The target is a putative transcriptional regulator from Thermococci.

Target sequence: MPDLDEIDREILLLLKDNARMSLTDIAKKVGLSVMGVKNRIKKLEERGIIEGYSANISLSRLGYDIMAFVEISVEARVRREVAEALQKRKEVIELYEVTGTCDFMAKIVVRNMEELREFLAITLAKMEGIISTQTLLIIRNYRIKFDKLL

Starting binder sequence: MDDDEEEVELEFEDFDEFWKYMDIFFEFWKNGKIKIIFRQEGGKYRLFAWMEKENLEEILKELK

In silico complex, binder last:
Amino acid sequence: MPDLDEIDREILLLLKDNARMSLTDIAKKVGLSVMGVKNRIKKLEERGIIEGYSANISLSRLGYDIMAFVEISVEARVRREVAEALQKRKEVIELYEVTGTCDFMAKIVVRNMEELREFLAITLAKMEGIISTQTLLIIRNYRIKFDKLL
Amino acid sequence: MDDDEEEVELEFEDFDEFWKYMDIFFEFWKNGKIKIIFRQEGGKYRLFAWMEKENLEEILKELK
């Protein structure tokens, strides 16, 4: 367990919920000065507990209506090359190297079935050393918060 | 499998034929009526789907 006190945990909860919350508002909620909050956030960043900040973007509202997991098995000698090629693809929004019956699990997004066809038939086919793929279309995202771990 | 759910497994060696079936199955998947998985290995394409019998009958009509 990292050496986090209750104030550090509350700051993490506040930022997890709203990363645009002002230092002034955070300070009021946790009972510190603005500088005290700033110093704690800086330390959390330096320790790598806060890895960064970004916006949550709705890909579906941008027209990306199809999301899928793709399990990818590759020949061992080209595993690194395939991982690099997958990371360059705009369709791949998450990529994991996993244990089990496949080597990679990719989360992809595309706008429609024609783009899914192009990814499966053309993009993956160009990656030499892919042995097999299995695609699981995502029906529903339950969007679970993990703040209960804080 | 429960008694109300049909299981379909199709195999294709031609990607364009496989995709013709995928286009039809996808519409049912998009509406939440079926589950699908598809796999590509060794130049073969496999489509696995699970659905209620009435949805299978509708899909068979679309294929005709």
């Amino acid at each position: 367990m990292p050496d986090l006190d209750e104030i550090d945990r509350e700051i993490l909860l506040l930022l997890k919920d709203n990363a645009r919350m002002s230092l002034t508002d955070i300070a009021k909620k946790v009972g510190l000065s603005v500088m005290g909050v700033k110093n704690r956030i800086k330390k959390l960043e330096e320790r790598g507990i806060i890895e960064g900040y970004s916006a949550n973007i709705s890909l579906s509202r941008l027209g990306y209506d199809i999301m899928a997991f793709v399990e990818i098995s590759v020949e061992a000698r080209v595993r690194r090359e395939v991982a690099e090629a997958l990371q360059k693809r705009k369709e791949v929004i998450e990529l994991y190297e996993v244990t089990g019956t496949c080597d990679f699990m990719a989360k992809i997004v595309v706008r429609n079935m024609e783009e899914l066809r192009e990814f499966l038939a053309i993009t993956l086919a160009k990656m030499e050393g892919i042995i097999s793929t299995q695609t699981l279309l995502i029906i529903r995202n339950y969007r679970i918060k993990f703040d209960k771990l804080l | 499998m429960d008694d109300d759910e049909e299981e379909v497994e199709l195999e294709f060696e031609d990607f364009d034929e496989f995709w013709k079936y995928m286009d039809i199955f996808f519409e049912f998947w998009k509406n939440g009526k079926i589950k699908i998985i598809f796999r590509q290995e060794g130049g073969k394409y496999r489509l696995f789907a699970w659905m209620e019998k009435e949805n299978l009958e509708e899909i068979l009509k679309e294929l005709k």

All structures here are predictions, and each verdict on binding is computed from them rather than measured.

True or false: compared with the starting binder, D16E+I36D+E41L changes predicted binding very little.

Result: False; it deteriorates sharply. Originally, binder D16 forms a salt bridge with target R117, while I36 and E41 rest against target L137 and S132. The mutant cannot be placed reliably. Putting a charge beside greasy L137 is a plausible cost, though no change is isolated. The starting binder remains the template, the best design so far.

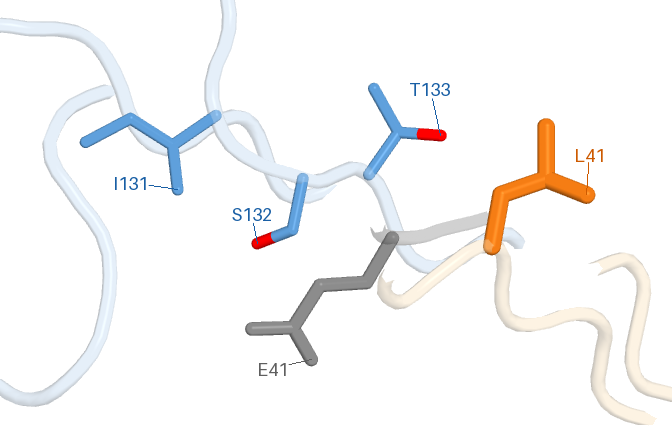
E41L, overlaid on the earlier pose near target I131, S132 and T133, with the old side chain gray, the new one orange and target residues blue. The close-ups each come from a single predicted structure, whose polar contacts are dashed; a bond that most other predictions lack is treated as absent in the text.

Does I37V sacrifice predicted binding strength?

Result: No, strength is about the same, and the template stays. On the binder's second strand, I37 touches target Q134; valine keeps that contact and adds L136. Both side chains are branched and suit strands, which may explain the tolerance.

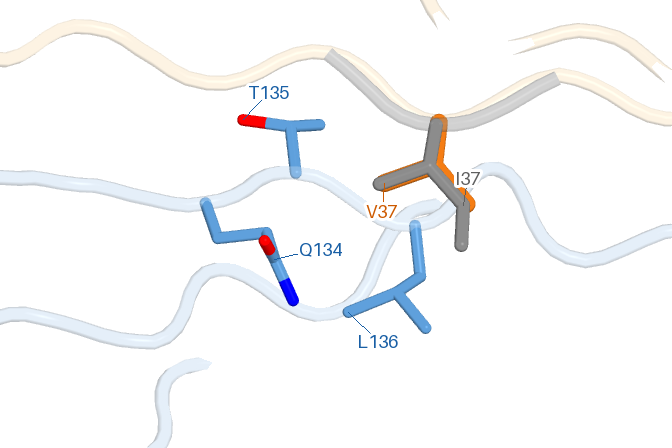
I37V beside target Q134, T135 and L136.

Is predicted binding enhanced by the D16P+R39Y+Q40N mutant?

Result: No, diminished, and no dependable pose emerges. In the template, R39 lies against target Q134 and Q40 makes a backbone hydrogen bond with target T133. Proline removes the charge that paired with target R117 and could disturb the binder's first helix, but any of the changes may be responsible.

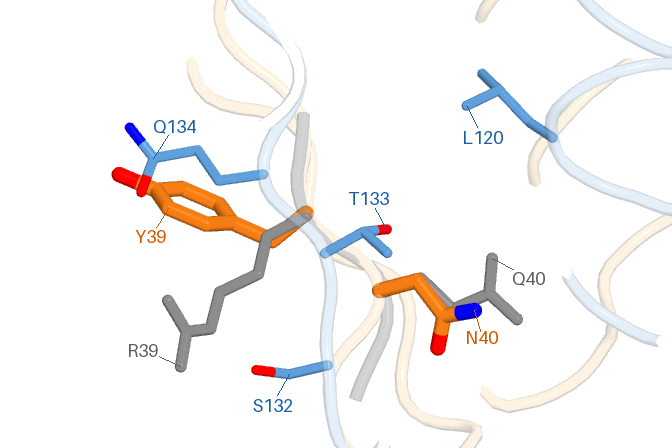
Q40N and R39Y near target L120, S132, T133 and Q134.

True or false: D16Q+M22N+I37Q has little effect on modelled binding.

Result: False; it deteriorates, leaving the pose uncertain. Binder D16 loses its charge, and polar amides replace M22 and I37, which meet target M113 and Q134. Less nonpolar contact is one possible cause.

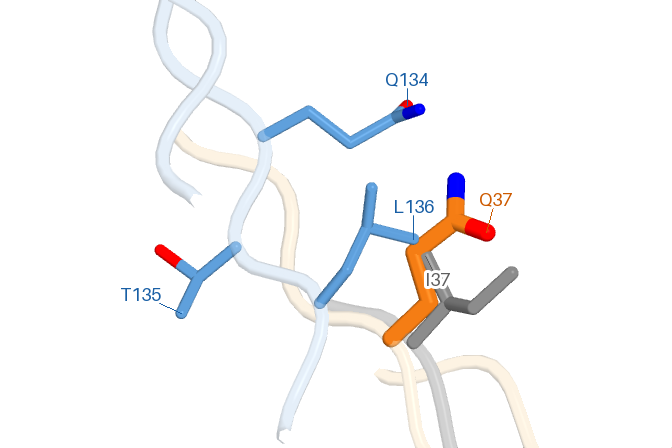
I37Q near target Q134, T135 and L136.

Does F38H+E41L give up predicted binding strength?

Result: Yes, strength is sacrificed, and the binder has no trustworthy placement. Template F38 sits against target L120, T135 and L137, its backbone hydrogen-bonded to T135. Histidine may be too polar for this site, although E41L, beside target S132, could also contribute.

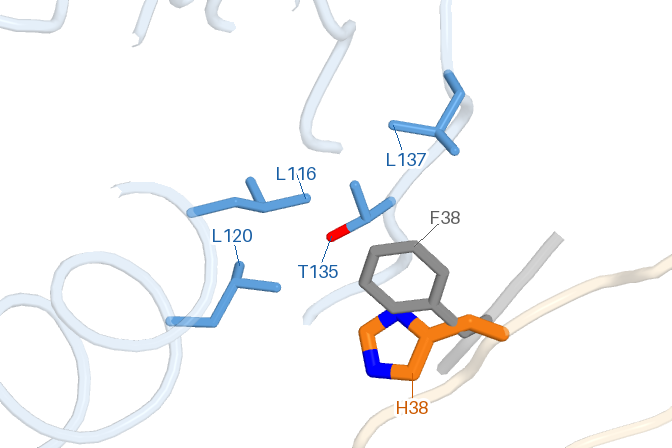
F38H among target L116, L120, T135 and L137.

Is modelled binding enhanced by F38L?

Result: Yes, greatly, and this mutant becomes the template. Leucine keeps the backbone bond to target T135 but loses the ring's packing against L120, T135 and L137, so the contacts do not explain the gain. Perhaps a smaller nonpolar side chain lets the binder's strand settle more comfortably against the target's.

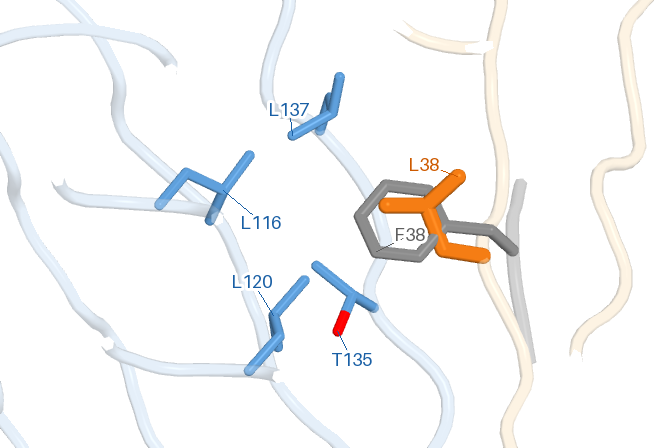
F38L among target L116, L120, T135 and L137.

True or false: compared with the template, I34W hardly alters predicted binding.

Result: False; it deteriorates badly. Binder I34, in a loop, only grazes target I139, and tryptophan merely brushes L137 and I139. Meanwhile binder W29 loses target L137 and binder K35 loses I139, suggesting that the bulky ring displaces its neighbours.

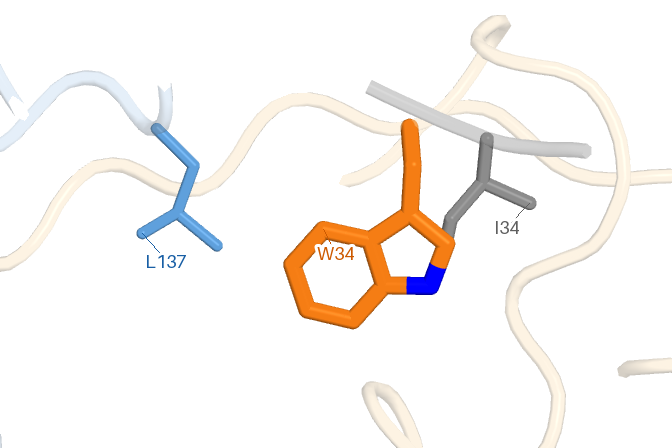
I34W near target L137.

Does F15M+M22F sacrifice expected binding strength?

Result: Yes, a great deal. In the binder's first helix, F15 covers target R117 and A121, whereas methionine scarcely reaches A121. F22 adds target L116 and L137 to its M113 contact, and binder D23 gains a salt bridge with R117. However, binder W19 trades L116 for A121, and K35 loses I139. The helix may have shifted to a poorer fit despite the new contacts.

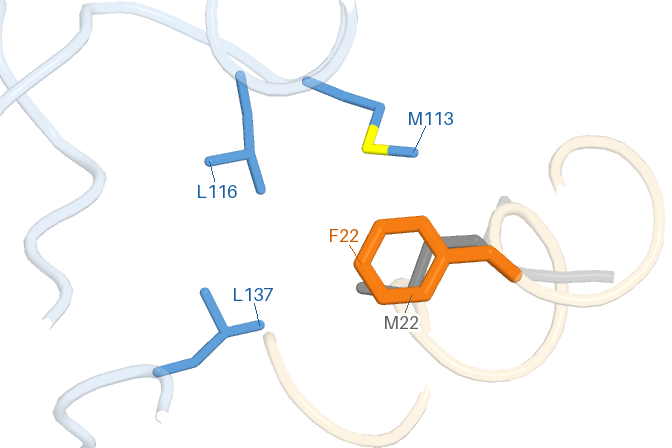
M22F beside target M113, L116 and L137.

Is predicted binding enhanced by L38F+R39M+E41H?

Result: No, much diminished. Binder F38 regains its packing on target L120, T135 and L137. M39 touches target Q134 without arginine's hydrogen bond, H41 still meets S132, and binder K35 loses I139. Undoing F38L probably accounts for much of the drop, given that change's effect alone.

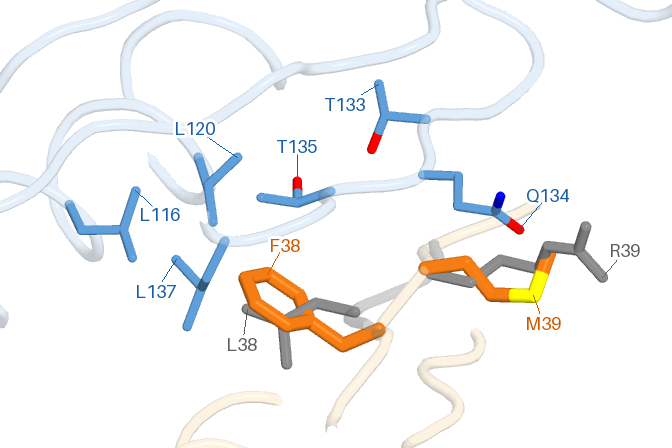
L38F and R39M near target L116, L120, T133, Q134, T135 and L137.

True or false: F15S+D16K+W19Y leaves computed binding nearly unchanged.

Result: False; it falls steeply. Binder S15 and K16 make no lasting contact, giving up F15's packing and D16's salt bridge to target R117. W19 spans target M113, L116, R117 and L120, while tyrosine reaches only R117 and A121, hydrogen-bonding to the latter's backbone. Uncovering this largely nonpolar helix face is a likely cost.

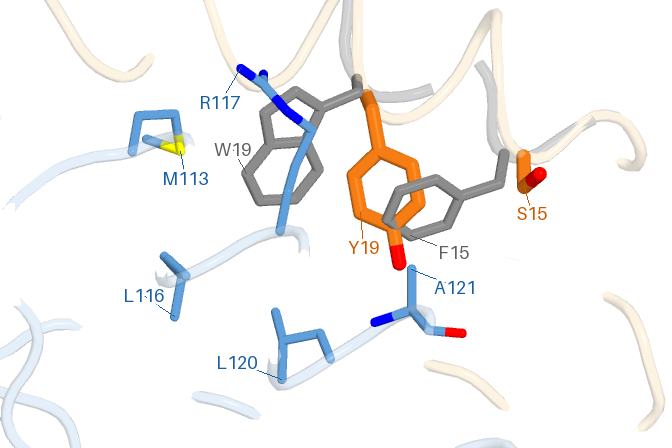
W19Y and F15S facing target M113, L116, R117, L120 and A121.

Does F26Y+I34V+E62A sacrifice predicted binding strength?

Result: No, strength improves, and all three changes enter the template. Binder Y26 lies on target I66 and M113 just as phenylalanine did. V34 loses a faint touch on target I139, and position 62, in the binder's second helix, has no regular contact before or after. The contacts reveal neither why the mutant gains nor which change matters.

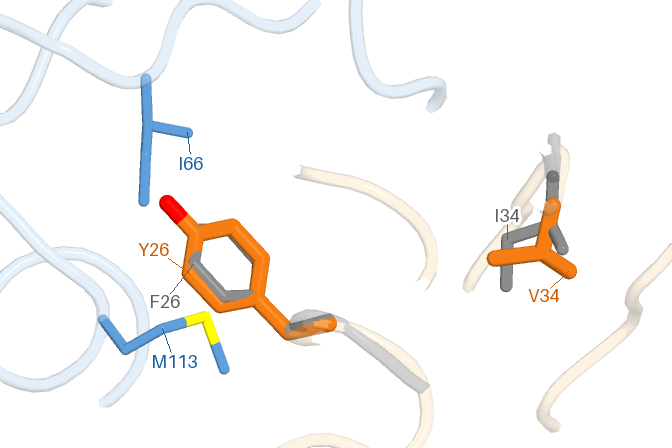
F26Y and I34V, with target I66 and M113.

Is modelled binding enhanced by L38T+Q40Y?

Result: No, heavily diminished. Both binder positions keep their backbone bonds, to target T135 and T133, so strand pairing alone is not enough. Threonine may be too small or polar near target L120, or tyrosine too bulky; the two effects cannot be separated.

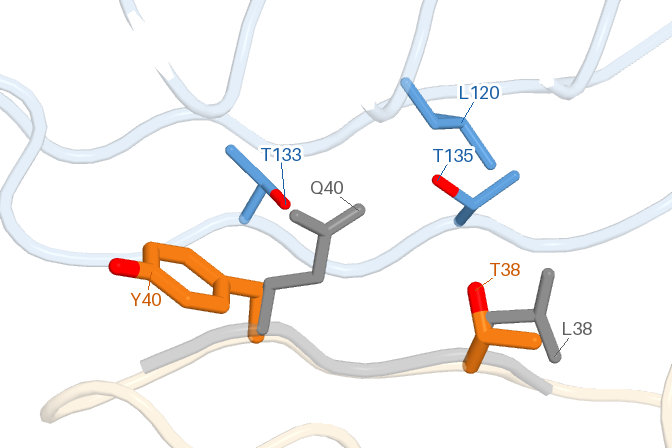
Q40Y and L38T near target L120, T133 and T135.

True or false: I36M makes little difference to predicted binding.

Result: False; it deteriorates severely. Binder I36 sits against target L137, which methionine only skims, and a new contact between binder W29 and target I138 does not compensate. Isoleucine's branched shape probably supports the strand and fits here better than a flexible chain.

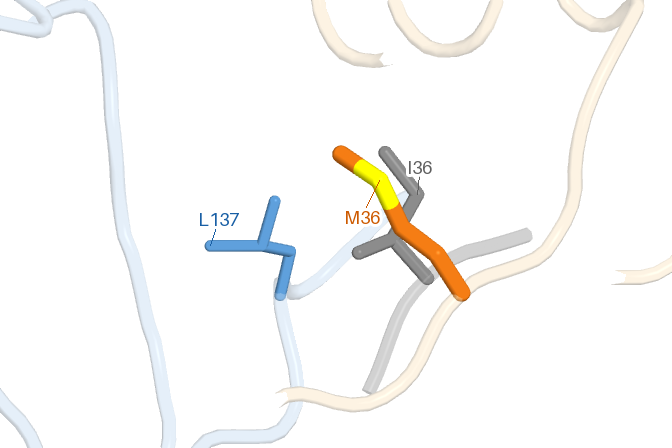
I36M beside target L137.

Does R39K cost predicted binding strength?

Result: Yes, strength is sacrificed. At this binder position, arginine and lysine both touch target T133 and Q134 only lightly, leaving the loss unexplained. The charge is unchanged, so arginine's broader hydrogen-bonding tip may matter.

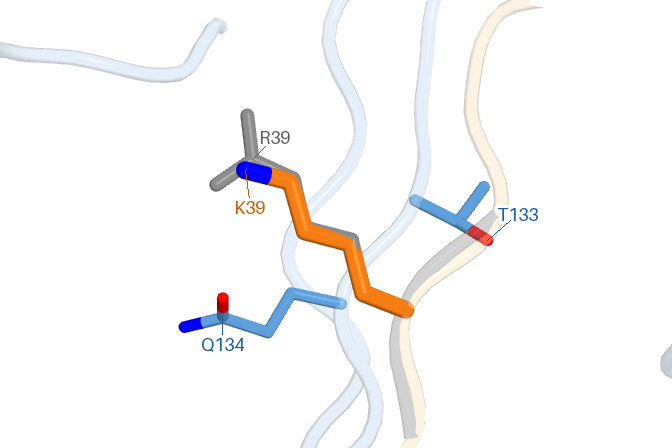
R39K near target T133 and Q134.

Is expected binding enhanced by L38K?

Result: No, greatly diminished. Leucine's backbone bonds to target T135, but the lysine mutant has no reliable pose. A charge is probably unwelcome so close to the target's nonpolar L120.

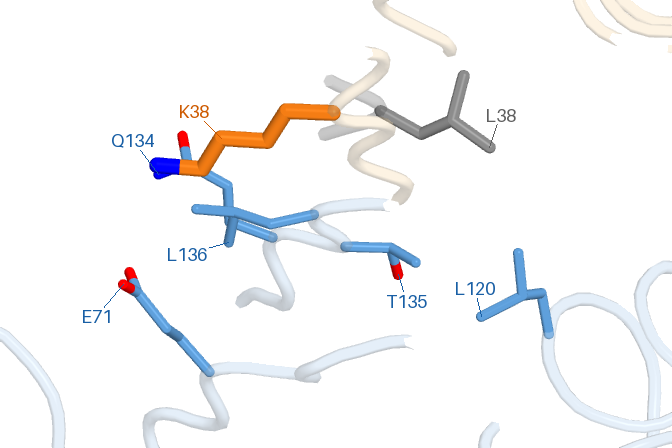
L38K, overlaid on the earlier pose near target E71, L120, Q134, T135 and L136.

True or false: I36M+I37V+Q40M changes modelled binding very little.

Result: False; it deteriorates, though less than with I36M alone. Binder M36 now packs against target L137, V37 retains Q134 and L136, and M40 adds L120 while keeping its backbone bond to T133. Binder W29 again picks up target I138. The accompanying changes may partly offset methionine at 36.

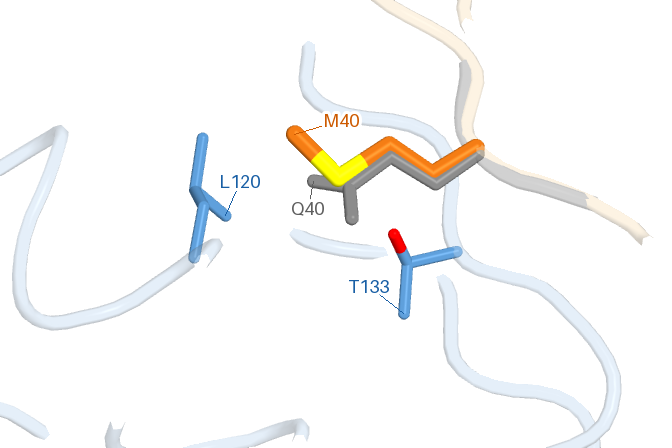
Q40M near target L120 and T133.

Does W29F+I37V sacrifice predicted binding strength?

Result: No, strength improves, and the pair joins the template. Binder F29 reaches target I139 as well as the L137 that tryptophan touched, and binder Y26 gains L137. V37 keeps target Q134 but loses L136. The smaller ring may nestle better against this nonpolar patch, though I37V, neutral on an earlier template, could contribute here.

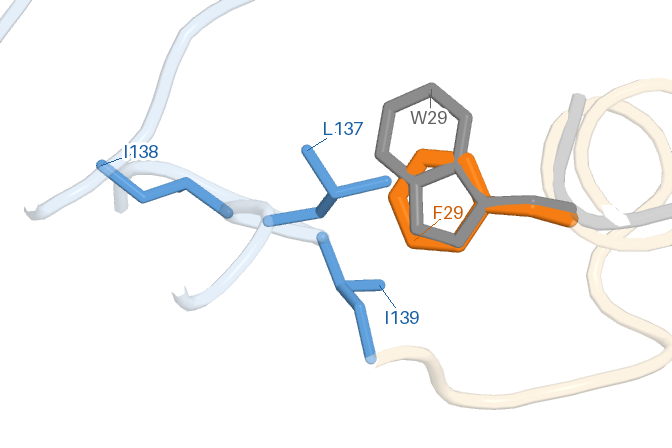
W29F beside target L137, I138 and I139.

Is predicted binding enhanced by D16E?

Result: No, essentially unaltered, and the template stays. Binder D16 no longer holds a steady contact with the target, and glutamate makes none either, which probably explains why the longer acid matters so little.

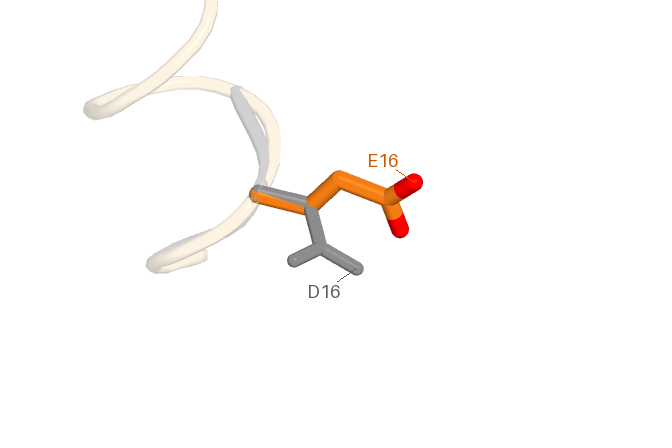
D16E, with no target residue near enough to be drawn.

The best design overall carries F26Y+W29F+I34V+I37V+F38L+E62A. It is predicted to bind far better than the starting binder, with a confidently modelled interface.

Final binder sequence: MDDDEEEVELEFEDFDEFWKYMDIFYEFFKNGKVKIVLRQEGGKYRLFAWMEKENLEEILKALK

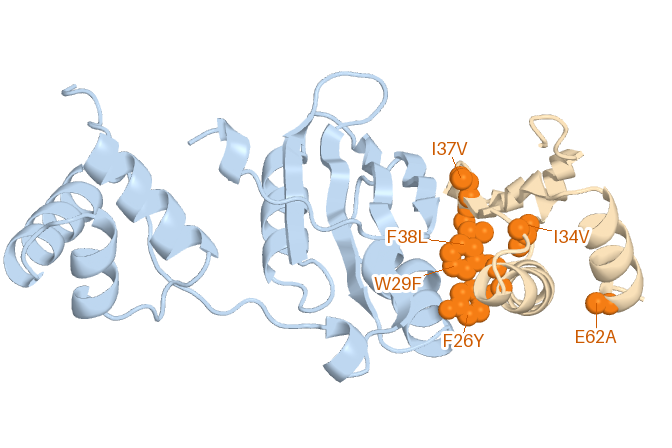
The final complex, with the target pale blue, the binder pale orange and side chains that differ from the start as orange spheres.

The predictions favor a binder that covers the target's nonpolar surface with a helix and pairs with its strand. On the binder's helix, F15 and W19 cover the target helix from M113 to A121, M22 meets M113, and Y26 and F29 extend the cover to I66, L137 and I139. Aromatic rings at 15, 19, 26 and 29, with methionine at 22, fare best, although these positions were changed only in combinations. The starting salt bridge from binder D16 is absent from the best design.

On the binder's strand, the backbones of 38 and 40 bond to target T135 and T133. The clearest preference is for leucine at 38, over phenylalanine or lysine. The models also favor isoleucine at 36 against target L137, valine or isoleucine at 37, and arginine at 39 beside target Q134. Q40 and E41 are retained, with Q40 also hydrogen-bonding to the backbone of target L120.

The predictions argue against tryptophan at loop position 34, methionine at 36, and charged or polar groups facing the target's leucines. They reward a good fit more consistently than they reward extra contacts.